The target is large ribosomal subunit protein uL13 from the Parcubacteria group.

Target sequence: MIKIDANNLILGRVATEIATYLLGKHRASYVPYKITGEIVEVNNSEKIVVTGKKMLQKNYYHHTGYPGHLKTIKMKELSKADLLRQAVWNMLPKNKLRVERFKLLKLV

Starting nanobody sequence: QVQLQESGGGLVQAGGSLRLSCTYSGQISDIGALGWFRQAPGKERETVATISRLTGVTQYADAVKGRFTISRDNAKDTVYLEMNSLKPEDTAVYYCASSRSPPGMGEYDNWGQGTQVTVSS

The two are predicted to dock like this:
Amino acid sequence: MIKIDANNLILGRVATEIATYLLGKHRASYVPYKITGEIVEVNNSEKIVVTGKKMLQKNYYHHTGYPGHLKTIKMKELSKADLLRQAVWNMLPKNKLRVERFKLLKLV
Amino acid sequence: QVQLQESGGGLVQAGGSLRLSCTYSGQISDIGALGWFRQAPGKERETVATISRLTGVTQYADAVKGRFTISRDNAKDTVYLEMNSLKPEDTAVYYCASSRSPPGMGEYDNWGQGTQVTVSS
Repeated sequence: MIKIDANNLILGRVATEIATYLLGKHRASYVPYKITGEIVEVNNSEKIVVTGKKMLQKNYYHHTGYPGHLKTIKMKELSKADLLRQAVWNMLPKNKLRVERFKLLKLV
Repeated sequence: QVQLQESGGGLVQAGGSLRLSCTYSGQISDIGALGWFRQAPGKERETVATISRLTGVTQYADAVKGRFTISRDNAKDTVYLEMNSLKPEDTAVYYCASSRSPPGMGEYDNWGQGTQVTVSS
């Protein structure tokens, strides 16, 4: 298990390092087709420093089944913890192992 | 660029202790990881220990686990290697190095001159 205090760490830089550990690239036993990563426990994710773009607001559209009716479902602004999860997810390879590798990330 | 300077090497008896220091300067914001490496005569250079500059996460070679400790002092821009329970097989030139990448992801591209550690039986 790897423990990280995210207080005052820049989002993109810490997310890159976390992704390294979830993949297991820090280990000599790393192979791209196996789960060789470590559990990563992150403290203080709400205290990360976000540079560049801020939290994104997204709108989802949902049809209600009634003719001529479209209901907009707004996502709330993402918390800093959710921004970190999104950044780490985006840095993991898009393959069958992505979900299992992502499950190794624990924000406390 | 990053400049690195080691100190603290020397001659020590088996079972003894030594503390290496490495001061880094220059474009410090480019450093992702710092590490200690060693090369014995006739052997390839090997990783001893690494530390993330950002998170402080450490990694150790199996041969030194429990005996060596890497640490950093951000106020002094210095990384240390505390070496305990030294063995003759720890005899080598020890190098400090830095990488722009997180530990284990990229090559170490800035190197110090090295400091000799000799462990006598």

Nothing here was measured; every structure and every effect on binding is a prediction.

The first variant, P102F in the binder's CDR3, was predicted to weaken binding. Proline had rested against E17, on a target helix. The phenylalanine variant could not be placed reliably on the target, so its contacts offered no explanation. The starting sequence remained the working design.

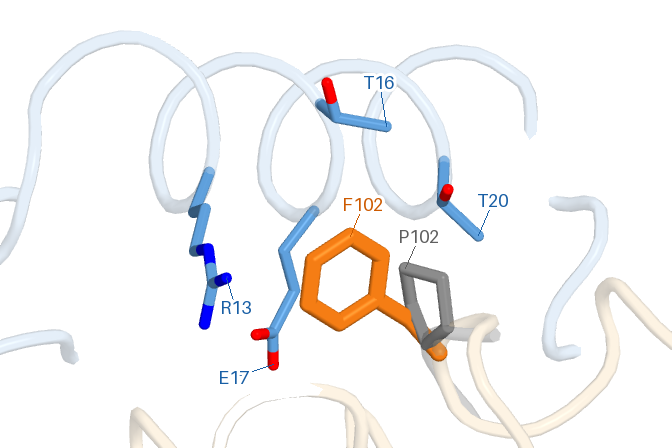
P102F is shown with the old side chain in gray, the new one in orange, and target residues R13, T16, E17 and T20 in blue. In every panel, a dashed line is a polar contact in that particular model; some don't hold up in repeat predictions, and the text doesn't count them.

I31G/P102F was predicted to strengthen binding, and became the working design. In CDR1, I31 had only grazed target R13, and glycine made no lasting contact. F102 lay against target E17, T20 and Y21, covering more of the helix than proline had. Binder D30 gained a salt bridge with target R13, binder R53 no longer sat near that like charge, and binder M105 left target T20. Since P102F alone had fared badly, the flexible glycine may have let the binder settle in a way that accommodated the ring. I31G was never tested alone.

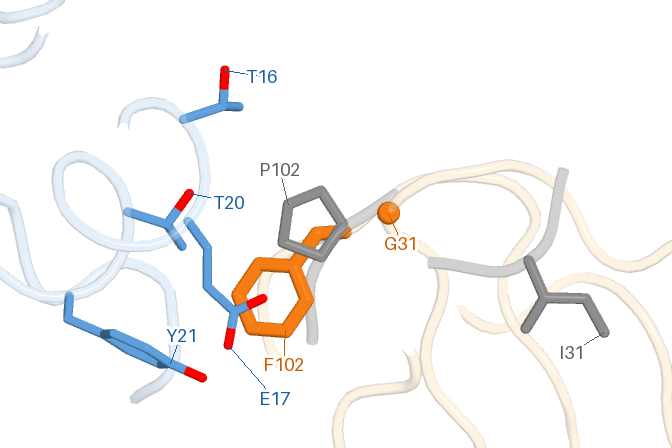
I31G/P102F is shown with target residues T16, E17, T20 and Y21.

Q59S, in CDR2, was predicted to weaken binding greatly. Glutamine had only brushed target I2, H26 and E38, yet the serine variant had no dependable binding pose. Such light contacts did not explain so large a loss.

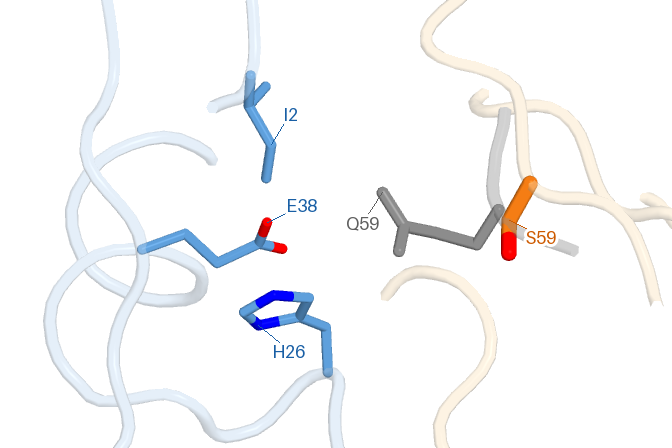
Q59S is shown with target residues I2, H26 and E38.

For S52G/F102I, the prediction was much weaker binding. The substitutions removed the CDR2 hydroxyl that had hydrogen-bonded to target E17 and the ring that had covered target E17, T20 and Y21. The variant's placement was uncertain, and either loss could have been responsible.

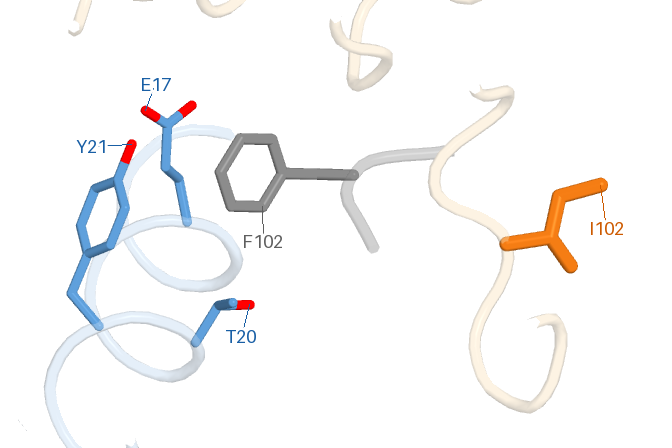
F102I is shown with target residues E17, T20 and Y21, with the variant laid onto the earlier design's pose.

V57M, in CDR2, was predicted to weaken binding sharply. Valine had nestled against target I2 and Y21, a hydrophobic patch where a strand meets the helix. No reliable pose emerged with methionine, whose longer side chain may have been a poor fit there.

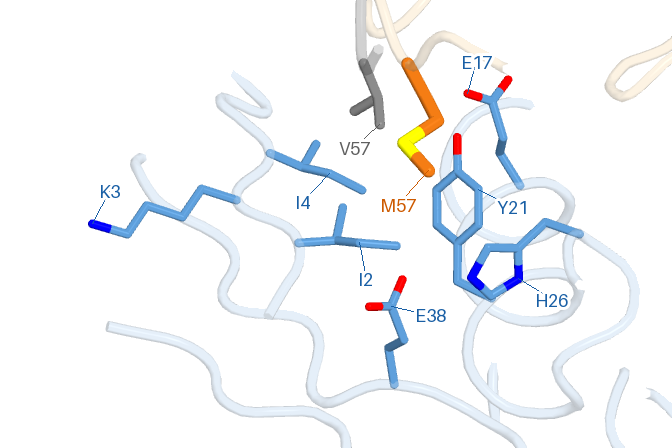
V57M is shown with target residues including I2, I4, E17 and Y21.

V57G was also predicted to weaken binding greatly, again without a trustworthy pose. Glycine has no side chain to offer target I2 and Y21. Together, the two substitutions suggested that this patch suited a compact, branched hydrophobic residue, and the working design kept V57.

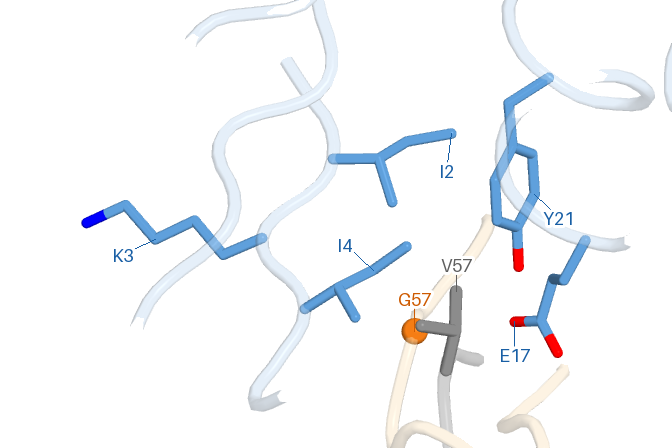
V57G is shown with target residues I2, K3, I4, E17 and Y21.

L54Q, in CDR2, was predicted to strengthen binding greatly. Leucine had leaned on target R13 and V14. Glutamine lay against target L9 and R13, and also hydrogen-bonded to the backbone of R13 and to E17. Its amide probably satisfied polar groups that leucine could only cover. Farther away, binder Q59 settled against target H26, and the backbones of binder M105 and target K25 formed a hydrogen bond. L54Q joined the working design.

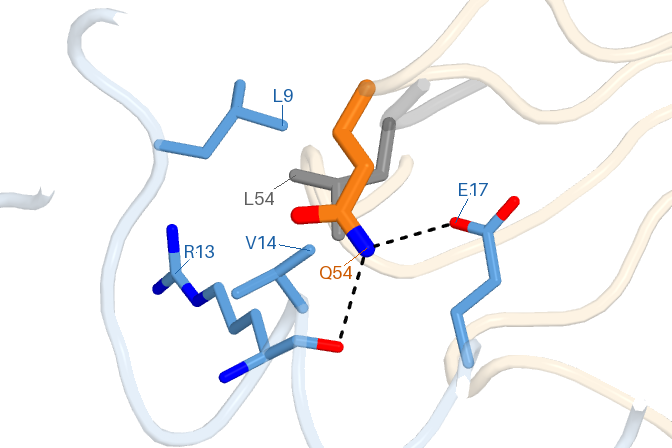
L54Q is shown with target residues L9, R13, V14 and E17.

With G104R in CDR3, binding was predicted to weaken. Glycine had made only glancing contact with target T20 and K25. Arginine pressed against that lysine, bringing positive charges together, and binder M105 lost its backbone hydrogen bond to it. Repulsion and a disturbed loop were both plausible causes, and G104 stayed.

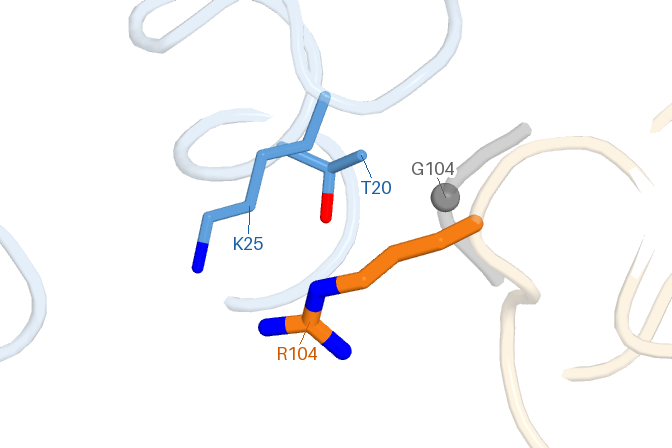
G104R is shown with target residues T20 and K25.

Q59Y left predicted binding about the same. Tyrosine lay against target R27 where glutamine had met target H26, apparently an even trade along the same loop. The working design retained Q59.

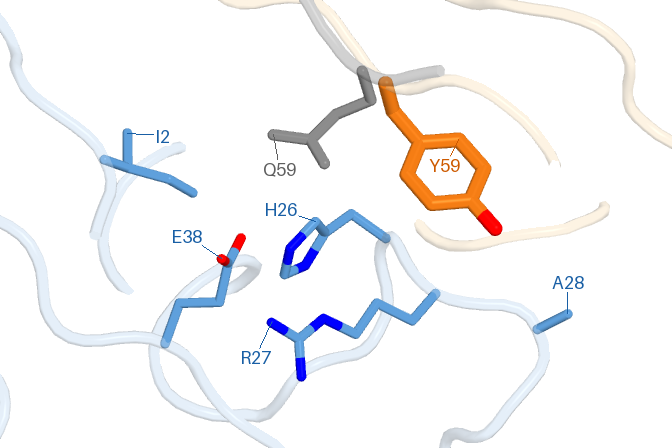
Q59Y is shown with target residues I2, H26, R27, A28 and E38.

S29T, in CDR1, was predicted to make little difference to binding and was not carried forward. Both serine and threonine merely skimmed target R13, so the added methyl group seemed to have little to engage.

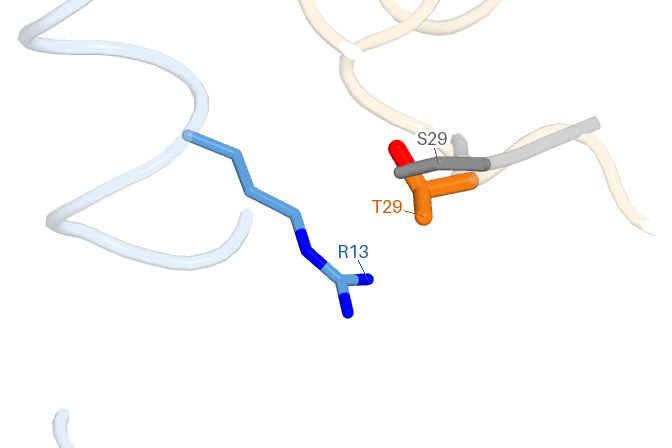
S29T is shown with target residue R13.

V57R/M105L was predicted to weaken binding severely. R57 still met target I2 and Y21. L105 kept the backbone bond to target K25 and the contact with A28, while exchanging R27 for H26. Binder Q59 gained a hydrogen bond to the backbone of target H26, but binder Q54 lost its bonds to target R13 and E17, and binder T55 came away from target I4. A long, charged arginine on the hydrophobic patch may have displaced CDR2. That would fit the earlier results at position 57, although neither substitution was tested alone.

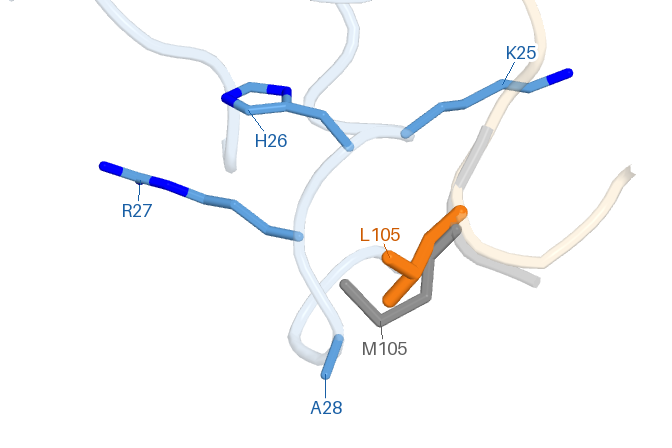
M105L is shown with target residues K25, H26, R27 and A28.

M105P, in CDR3, was predicted to weaken binding. Methionine had lain across target R27 and A28 while its backbone bonded to target K25. Proline touched target K25 and H26 but lacked that bond. Its ring removes the backbone NH and restricts the loop's shape, either of which could account for the loss.

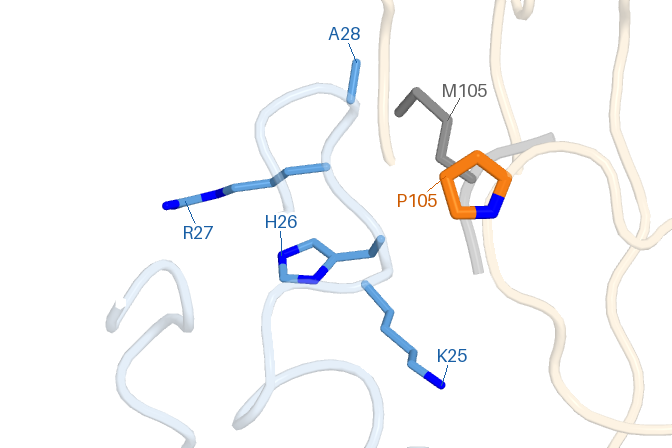
M105P is shown with target residues K25, H26, R27 and A28.

F102A gave weaker predicted binding. Alanine reached target E17 but not T20 or Y21. Binder M105 shifted onto target T20, giving up its bond to K25 and its contacts with R27 and A28. The ring therefore seemed both to cover the helix and to help position the rest of CDR3.

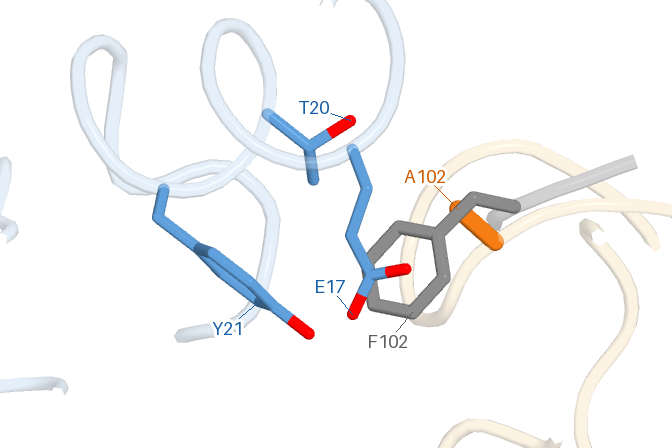
F102A is shown with target residues E17, T20 and Y21.

F102L was predicted to weaken binding greatly. Leucine kept target E17 and T20 and added T16, but missed Y21, while binder M105 again lost target R27 and A28. Hydrophobic bulk was apparently no substitute for an aromatic ring reaching the target's tyrosine. The contacts did not explain why leucine cost more than alanine. The working design was unchanged.

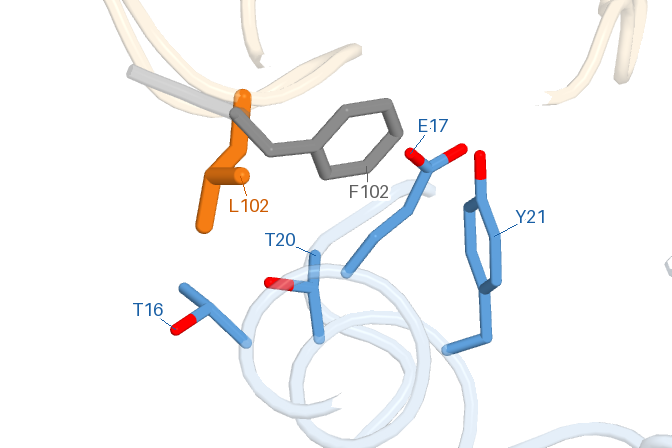
F102L is shown with target residues T16, E17, T20 and Y21.

With M105Y, binding was predicted to strengthen. Tyrosine preserved the backbone bond to target K25 and the contacts with R27 and A28, and also reached H26. Its broad ring probably covered this target loop more fully than methionine's narrow chain. M105Y entered the working design.

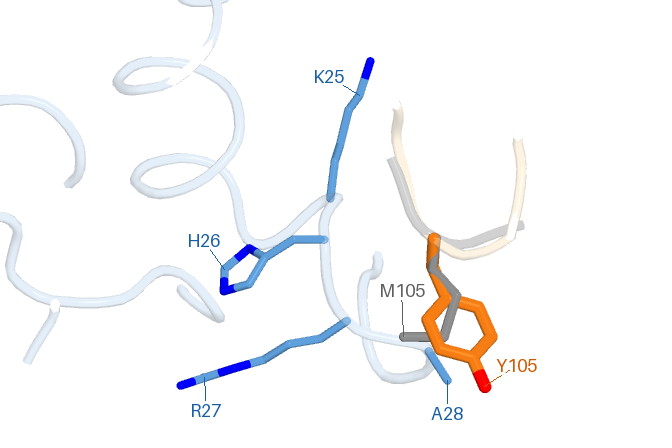
M105Y is shown with target residues K25, H26, R27 and A28.

Q54L/F102P, which restored two starting residues, was predicted to weaken binding by a wide margin. Leucine still touched target L9, R13 and V14 but could not make glutamine's hydrogen bonds, and proline reached only target E17. Binder Y105 slid from target H26 and R27 toward T20 and K25, losing its backbone bond. These changes echoed earlier results at both positions, though the cost could not be divided between them.

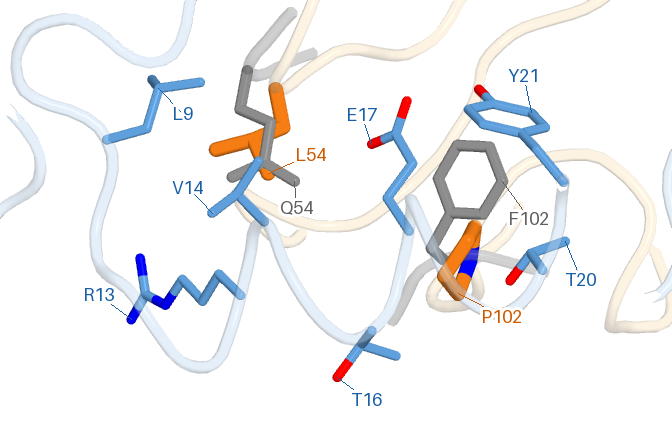
Q54L/F102P is shown with target residues including L9, R13, V14, E17, T20 and Y21.

Y105R was predicted to weaken binding. Arginine held the backbone bond to target K25 and the contact with A28, but lost H26 and R27. A flexible, positive side chain probably matched this basic loop less well than a flat ring, and Y105 stayed.

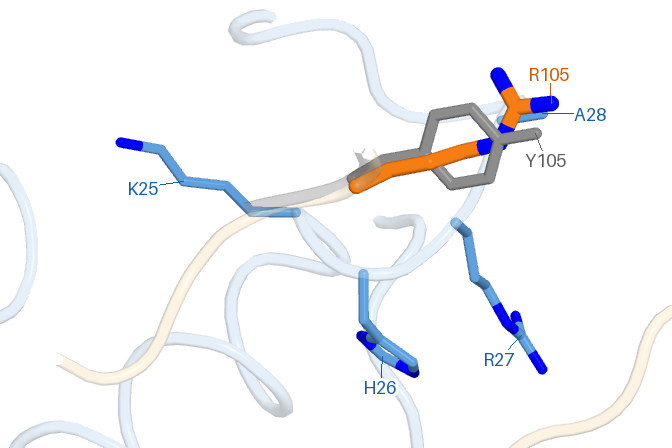
Y105R is shown with target residues K25, H26, R27 and A28.

The best design overall carried I31G/L54Q/P102F/M105Y. It was predicted to bind far more strongly than the starting nanobody, and its interface was modelled with confidence.

Final sequence, numbered sequentially like every chain here rather than by an antibody scheme: QVQLQESGGGLVQAGGSLRLSCTYSGQISDGGALGWFRQAPGKERETVATISRQTGVTQYADAVKGRFTISRDNAKDTVYLEMNSLKPEDTAVYYCASSRSFPGYGEYDNWGQGTQVTVSS

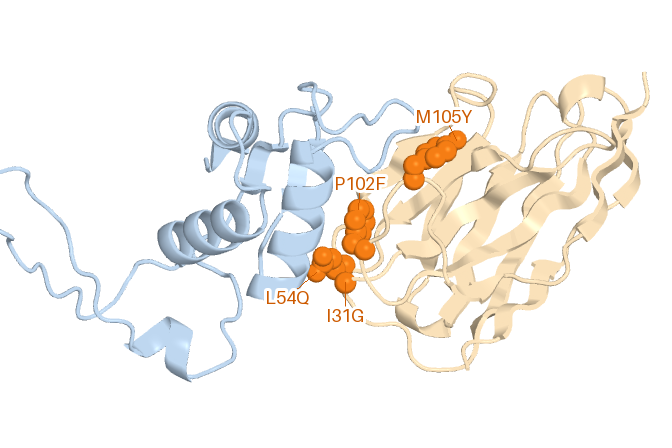
The final complex is shown with the target in pale blue, the binder in pale orange, and the side chains that differ from the start as orange spheres.

For this target, the predictions favored a binder that gripped the helix from R13 to Y21 and the loop just beyond it. Around target R13 and E17 they favored polar partners: an amide at binder position 54, accompanied by the hydroxyls of S52 and T55 and the negative charge of D30, although those three were never tested individually. Target I2 and Y21 were best served by a compact valine at binder position 57. In CDR3, aromatic rings were preferred: F102 against the helix, in combination with G31 in CDR1, and Y105 across target H26 to A28, with its backbone bonded to target K25. Binder position 59 accepted glutamine or tyrosine, and position 29 serine or threonine.

The predictions argued against lengthening or removing the binder's side chain at 57, shrinking 59 to serine, giving up the amide at 54 or the ring at 102, placing proline at 105, and putting arginine at 104 or 105 beside the target's positively charged loop.